Q: The target is an archaeal member of the ArsR family of bacterial regulatory proteins.

Target sequence: MDKDDGKSLFLEFFGGRPFFRVVDFLLENRLQDFSKSEIARGAGVSWATLYNHWPKLEKQGIVKATRKVGNITLYQLNESNPLVKSMKRMELALIERAANAEEANAKMKVRPAQALH

Starting nanobody: EVQLVESGGGLVQPGGSLRLSCAASGFPISYQYMYWVRQAPGKGLEWVSEISRRGGSTKYPQSVRGRFTISRDNAKNTLYLQMNSLRPEDTAVYYCAKSRTFSFDLVIIEDLDVRGQGTLVTVSS

Computed backbone of the complex, before any changes:
Amino acid sequence: MDKDDGKSLFLEFFGGRPFFRVVDFLLENRLQDFSKSEIARGAGVSWATLYNHWPKLEKQGIVKATRKVGNITLYQLNESNPLVKSMKRMELALIERAANAEEANAKMKVRPAQALH
Amino acid sequence: EVQLVESGGGLVQPGGSLRLSCAASGFPISYQYMYWVRQAPGKGLEWVSEISRRGGSTKYPQSVRGRFTISRDNAKNTLYLQMNSLRPEDTAVYYCAKSRTFSFDLVIIEDLDVRGQGTLVTVSS
Repeated sequence: MDKDDGKSLFLEFFGGRPFFRVVDFLLENRLQDFSKSEIARGAGVSWATLYNHWPKLEKQGIVKATRKVGNITLYQLNESNPLVKSMKRMELALIERAANAEEANAKMKVRPAQALH
Repeated sequence: EVQLVESGGGLVQPGGSLRLSCAASGFPISYQYMYWVRQAPGKGLEWVSEISRRGGSTKYPQSVRGRFTISRDNAKNTLYLQMNSLRPEDTAVYYCAKSRTFSFDLVIIEDLDVRGQGTLVTVSS
């Protein structure tokens, strides 16, 4: 029942290639784990696309297995991986930049009326 | 100025339900992980729930897991807590909070910015 009311600054910056869609989904949903099919659906990629990319995600240590539910393995973002930590810091920097730009814009809008013709 | 205004508390019998709201102003909640915390009489603050920036993931302590649901509506700049199957030990003043920074790593209760008056929930026969 999640509602995605906002744009992903991460995807806006990096673009929507499948690798980044999966990372963005796992960053936003980092507090829980998912099956591969749930990841494909949440990231907005087809199952076939995820299947083709999964060996790279796994070999580079981007994802990790957490537990099994029946015969299904669940996965999360591997946050101990330095590459993942770097992407997390990049997302934070993008958010900070957006917040600072909004503060600067708000200050520019506060002008005395007599300063305008 | 940053404001957090909690509402929706009241007196309810054990097993009842309440829905709390937190109206935020002065900042977009969409940039923040958001939290509910509570303070029972004579106790310190207790973390109750955590939700990611876009609502993709949530976290709860075992004491409320399965009974409480945090949610957000970023378009309305509002945070919610649905509380079901309430127990007398849930009696507390409930506050919403944001972190003092944009980071979500290593967030502890001391890093939370709690500034509203809270809303009292009393669970009693």

A: Every structure and binding outcome discussed here is a computational prediction, not a measurement.

Q: With residues numbered sequentially along each chain, what does R54K do in the nanobody's CDR2?

A: Predicted affinity falls sharply. In the parent, Arg54 forms salt bridges with the target's Asp24 and Glu28 and rests against its Ser8. Lysine keeps the positive charge, yet the variant has no reliable binding pose. Arginine's broad guanidinium group probably spans the two carboxylates in a way that a single amine cannot.

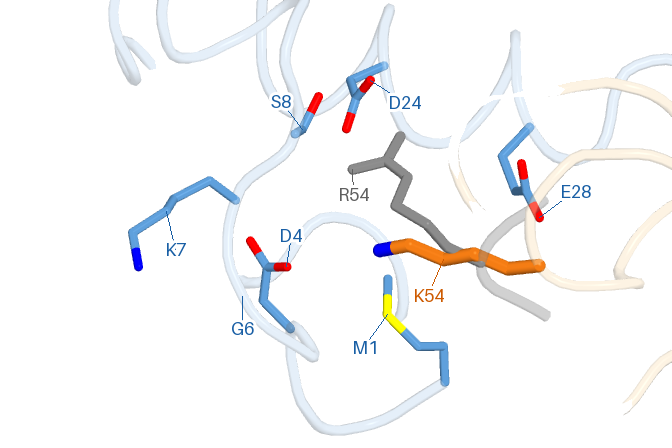
R54K is shown near target Ser8, Asp24 and Glu28, with the old side chain gray, the new one orange and target residues blue. Dashes in these pictures mark polar contacts in a single prediction; the discussion ignores those that don't recur across predictions.

Q: What about R54N/G55N?

A: This variant is a far poorer predicted binder, with no dependable placement on the target. The parent's Arg54 and Gly55 both hydrogen bond to target Glu28 through their backbones. Asparagine cannot replace the arginine's salt bridges, and losing glycine may strain the turn, though the two effects are not separated here.

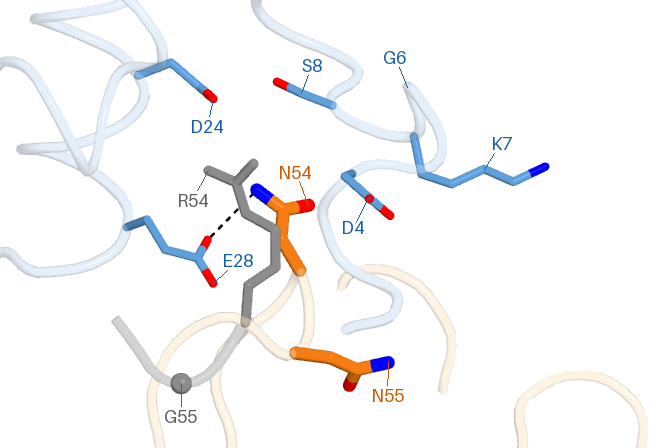
R54N/G55N is shown with target Ser8, Asp24 and Glu28.

Q: How does P28S, in CDR1, fare?

A: It outperforms the parent in silico and is carried forward. Proline and serine alike only graze target Glu102, so local contacts do not explain the gain. Elsewhere, the binder's Tyr33, Ser52 and Ser57 gain packing against target Leu31, Glu28 and Gln32, respectively. Removing a rigid proline may let the loops settle more closely.

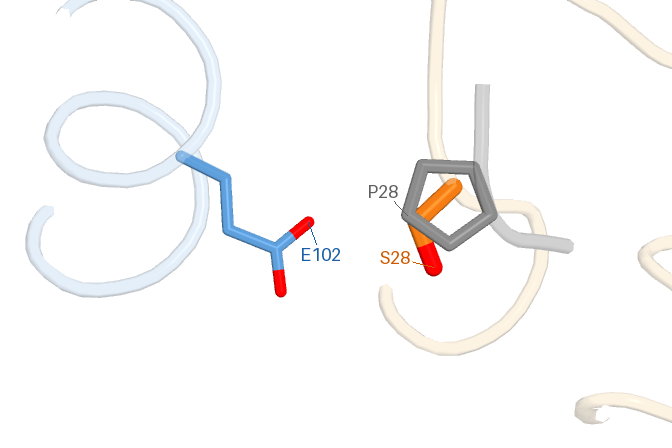
P28S is shown beside target Glu102.

Q: On that new parent, what follows from R53N in CDR2?

A: Predicted binding is much weaker. The binder's Arg53 pairs with Glu91 and lies against Ile95 on a target helix. With asparagine, no convincing complex emerges, plausibly because it lacks both the charge and the reach for these contacts.

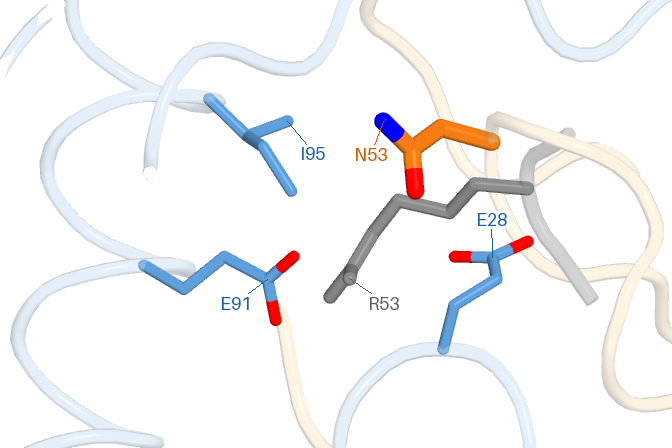
R53N is shown with target Glu28, Glu91 and Ile95.

Q: And G56N, further along the loop?

A: Computed binding goes down steeply. Gly56 is one of three consecutive binder residues whose backbones hydrogen bond to target Glu28. The variant's pose is uncertain, but a side chain here could crowd or reshape the turn around that glutamate.

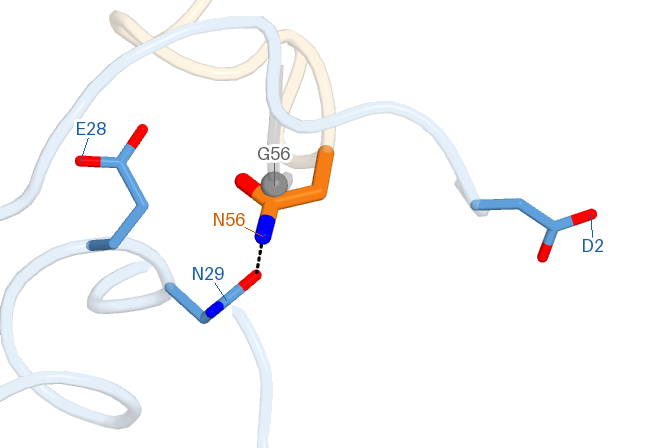
G56N is shown near target Glu28 and Asn29.

Q: What does F102L/L106D do in CDR3?

A: Predicted affinity rises, and both mutations join the parent. The binder's Phe102 lies across target Ile95, Glu96 and Ala99, whereas Leu102 touches only Glu96. Position 106 has no consistent target contact as either leucine or aspartate. New hydrogen bonds link binder Tyr33 to target Arg30 and the backbone of binder Thr58 to target Gln32. The nanobody may sit more favorably overall, but neither mutation can be credited alone.

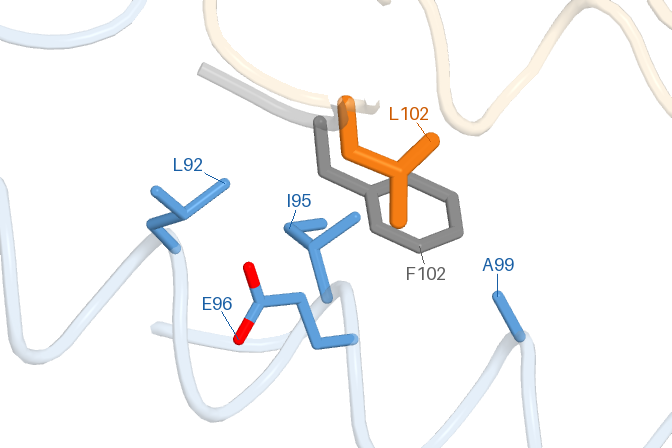
F102L is shown with target Leu92, Ile95, Glu96 and Ala99.

Q: Back in CDR2, how does S57D compare?

A: It underperforms in silico by a wide margin. The binder's Ser57 hydrogen bonds to the target backbone at Glu28 and Leu31 and nestles against Asn29, Leu31 and Gln32. Aspartate bonds to the target backbone at Arg30 and Leu31, and also to Gln32, but gives up the Glu28 bond. Binder Tyr33 and Glu50 come away from target Leu31, and binder Tyr31 loses its hydrogen bond to target Glu102. The new bonds seem to come at the cost of the wider fit.

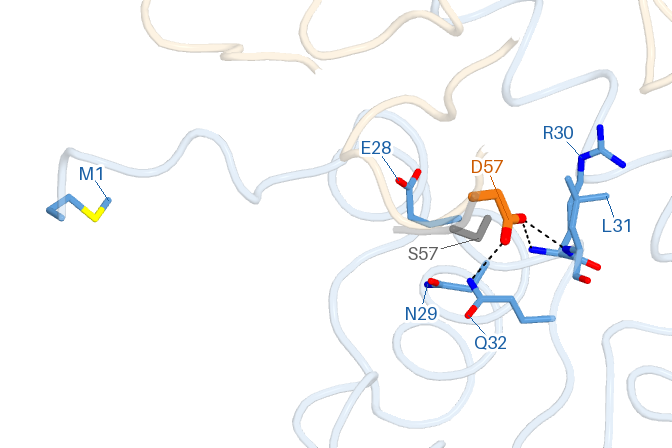
S57D is shown against the target stretch from Glu28 to Gln32.

Q: What happens with R54E?

A: Predicted affinity falls a long way, and no trustworthy pose remains. The mutation puts a negative charge where the parent's arginine bridges target Asp24 and Glu28. Repulsion probably adds to the damage, although the lysine variant suggests that losing arginine's shape is already enough.

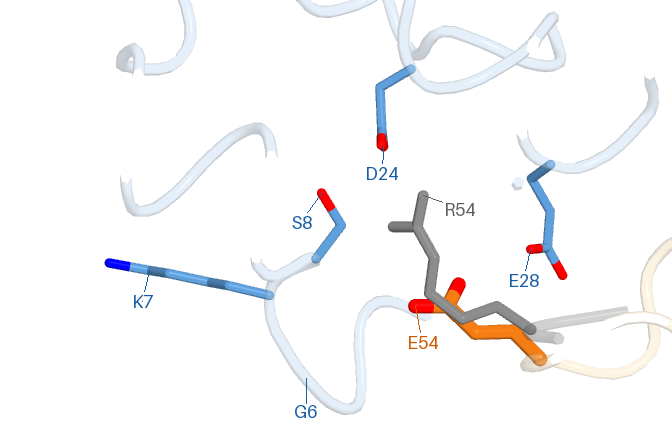
R54E is shown with target Gly6, Ser8, Asp24 and Glu28.

Q: What about two tryptophans in CDR2, E50W/S57W?

A: The variant is a much poorer predicted binder. The parent's Glu50 and Ser57 both touch target Leu31, and the serine also bonds to the target backbone. Two bulky rings may not fit against this loop, but without a reliable complex neither can be singled out.

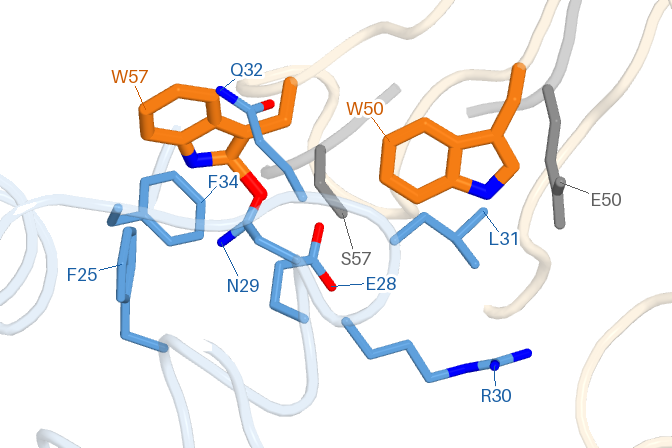
E50W/S57W is shown with target Phe25, Phe34 and the stretch from Glu28 to Gln32.

Q: And S57T on its own?

A: Computed binding goes far down, leaving the nanobody without a well-defined position. Threonine keeps the hydroxyl but adds a methyl branch. Since binder Ser57 sits close against the target backbone at Glu28 and Leu31, even that addition may spoil the fit.

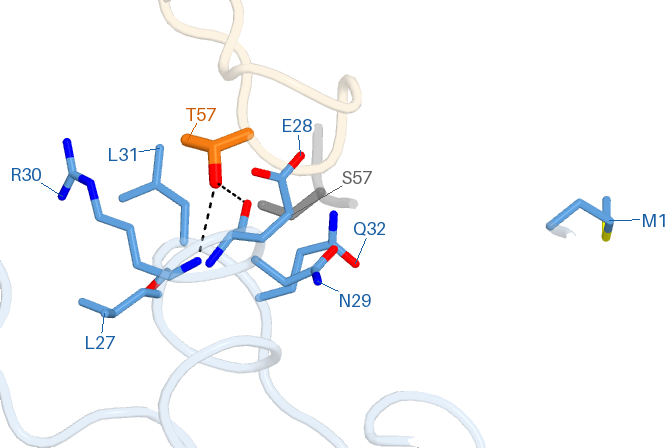
S57T is shown beside target residues Leu27 through Gln32.

Q: How does D105W in CDR3 turn out?

A: Predicted binding is weaker. The parent's Asp105 forms salt bridges with target Arg30 and Lys88, despite lying near the like-charged Glu79. Tryptophan instead leans on target Lys88, Arg89 and Leu92, while binder Tyr33 trades its hydrogen bond to Arg30 for packing. The added surface apparently does not repay the lost polar interactions.

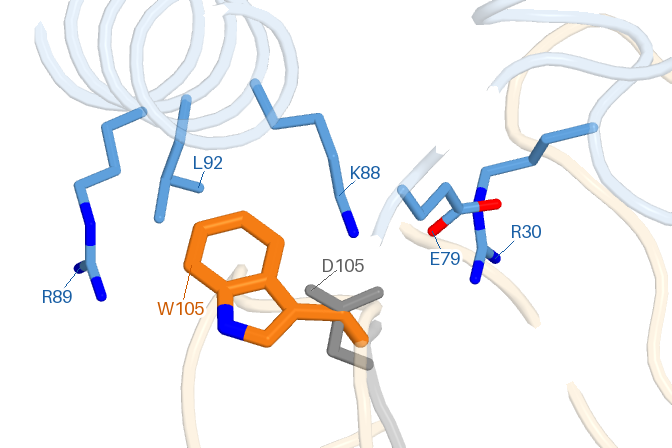
D105W is shown with target Arg30, Glu79, Lys88, Arg89 and Leu92.

Q: What does R54T give?

A: It underperforms heavily in silico, with no credible bound arrangement. Threonine is short and neutral, so it cannot reproduce the salt bridges from binder Arg54 to target Asp24 and Glu28. Like the other replacements here, it points to a specific need for arginine.

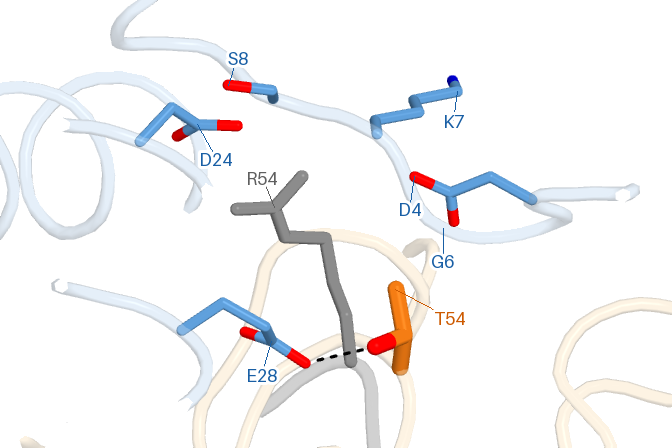
R54T is shown near target Ser8, Asp24 and Glu28.

Q: What about exchanging aromatics in CDR1 and CDR3 with Y31H/F104Y?

A: Predicted affinity falls greatly, and the pose becomes uncertain. The parent's Tyr31 covers Ile95, Ala98 and Ala99 on a target helix and hydrogen bonds to its Glu102. Binder Phe104 contacts target Arg30, Lys88 and Leu92. Histidine may cover the helix less well, or the added hydroxyl at 104 may be hard to accommodate; this pair cannot tell us which.

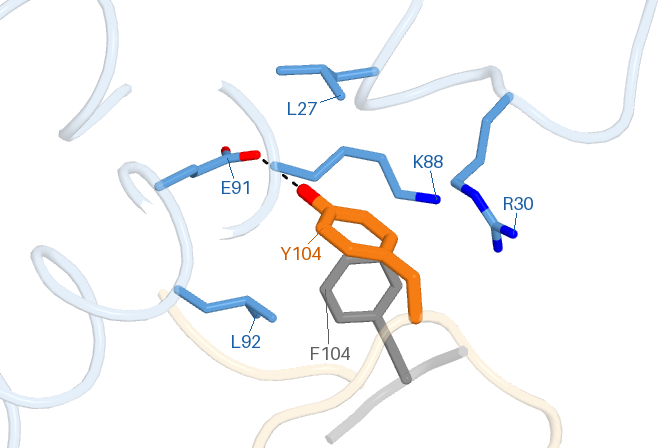
F104Y is shown with target Leu27, Arg30, Lys88, Glu91 and Leu92.

Q: And S28K/K59I?

A: Predicted binding is far weaker, with no reliable complex to inspect. Binder Ser28 only brushes target Glu102, while Lys59 in CDR2 rests on target Leu31. Branched isoleucine might fit there less well than flexible lysine, but these modest contacts do not explain so large a drop or assign it to either mutation.

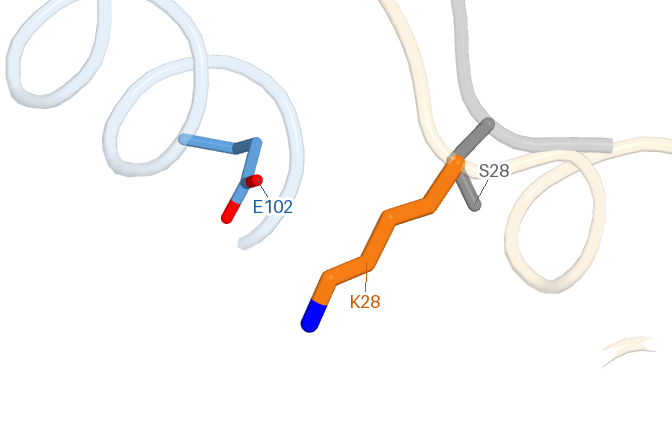
S28K is shown beside target Glu102.

Q: What is the effect of F104S?

A: Computed binding goes up, and this variant becomes the parent. The binder's Phe104 presses against target Arg30, Lys88 and Leu92, whereas serine scarcely reaches Arg30. Binder Asp105 also loses its salt bridge to Arg30. These losses do not account for an improvement; one possibility is that the large ring is awkward to accommodate here.

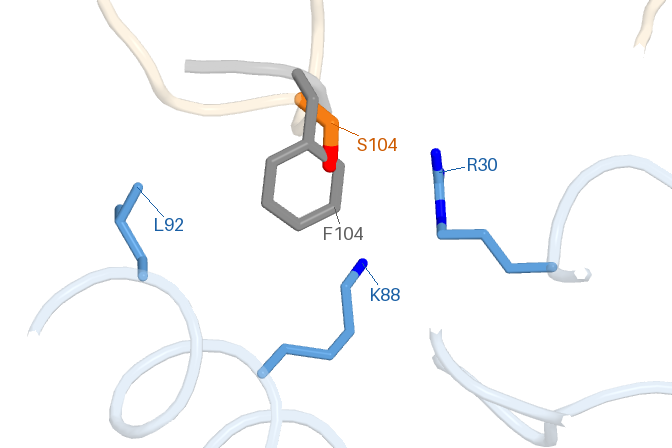
F104S is shown with target Arg30, Lys88 and Leu92.

Q: How does Y31F/S57T compare with that parent?

A: It is a far poorer predicted binder. Binder Phe31 keeps tyrosine's packing on the target helix but cannot hydrogen bond to Glu102. Binder Thr57 still touches target Leu31 but lacks serine's bonds to the target backbone. Packing from binder Tyr33 and Glu50 onto Leu31 also disappears, as does that of Ser52 onto target Glu28. S57T alone is damaging in an earlier parent, so the cost of Y31F is unclear.

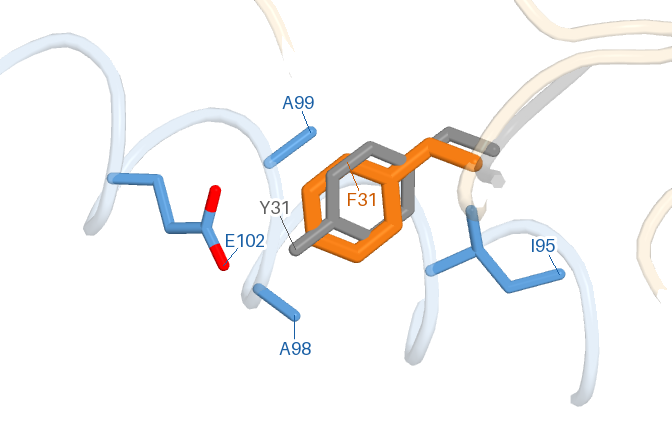
Y31F is shown with target Ile95, Ala98, Ala99 and Glu102.

Q: What does R53Y do?

A: Predicted affinity falls steeply. Binder Tyr53 retains contact with target Ile95 and reaches target Leu9, touching it and bonding to its backbone, but the salt bridge to Glu91 is gone. Binder Tyr31 gains contact with Leu9 while losing its packing on Ile95 and its bond to target Glu102, and binder Tyr33 loses its bond to target Arg30. Together with R53N, this suggests that the charge pair helps hold the interface in register.

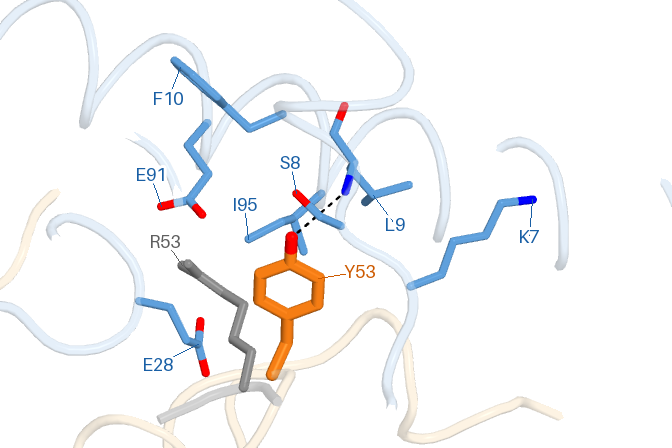
R53Y is shown with target Leu9, Glu28, Glu91 and Ile95.

Q: And S103Y in CDR3?

A: It underperforms the parent in silico. Binder Ser103 hardly meets target Leu92, while tyrosine packs against it. The added contact does not explain the decline, though a bulky ring could constrain the loop.

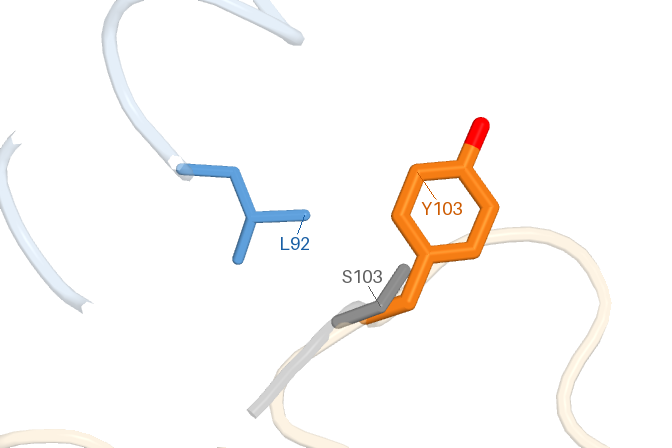
S103Y is shown beside target Leu92.

Q: Which variant comes out best overall?

A: The one carrying P28S/F102L/F104S/L106D. It is a far better predicted binder than the starting nanobody, and its interface is modelled with confidence.

Its sequence is: EVQLVESGGGLVQPGGSLRLSCAASGFSISYQYMYWVRQAPGKGLEWVSEISRRGGSTKYPQSVRGRFTISRDNAKNTLYLQMNSLRPEDTAVYYCAKSRTLSSDDVIIEDLDVRGQGTLVTVSS

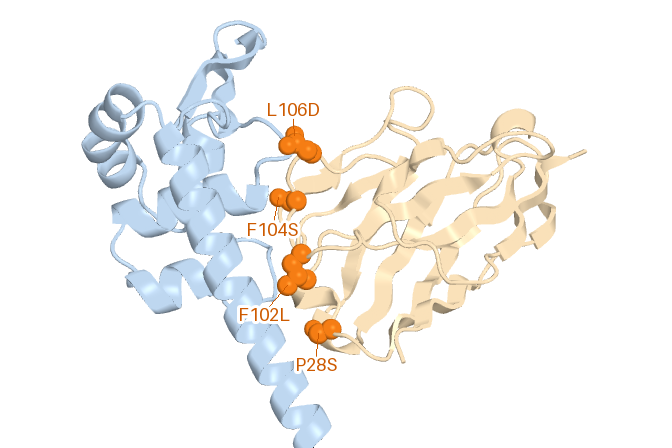
The whole final complex is shown with the target pale blue, the binder pale orange and the side chains that differ from the start as orange spheres.

Q: What does this target want from a binder?

A: The predictions favor a closely fitted CDR2 built around target Glu28. On the binder, that means Arg54 to bridge target Asp24 and Glu28, Arg53 to pair with target Glu91, and Ser52, Gly55 and Gly56 to supply further hydrogen bonds to Glu28. Binder position 57 suits a small, unbranched serine against the target backbone, with Tyr33, Glu50 and Lys59 gathered around target Leu31.

Beyond that core, the favored binder lays Tyr31 on the target helix from Ile95 to Glu102 and pairs Asp105 with target Lys88. Serine is preferred at binder positions 28 and 104, while Leu102 and Asp106 are supported only as a pair.

The predictions argue against replacing either CDR2 arginine, enlarging binder positions 56 or 57, or placing large aromatics at 103 to 105. Extra contacts alone do not ensure stronger predicted binding, especially when they displace the salt bridges and backbone hydrogen bonds already in place.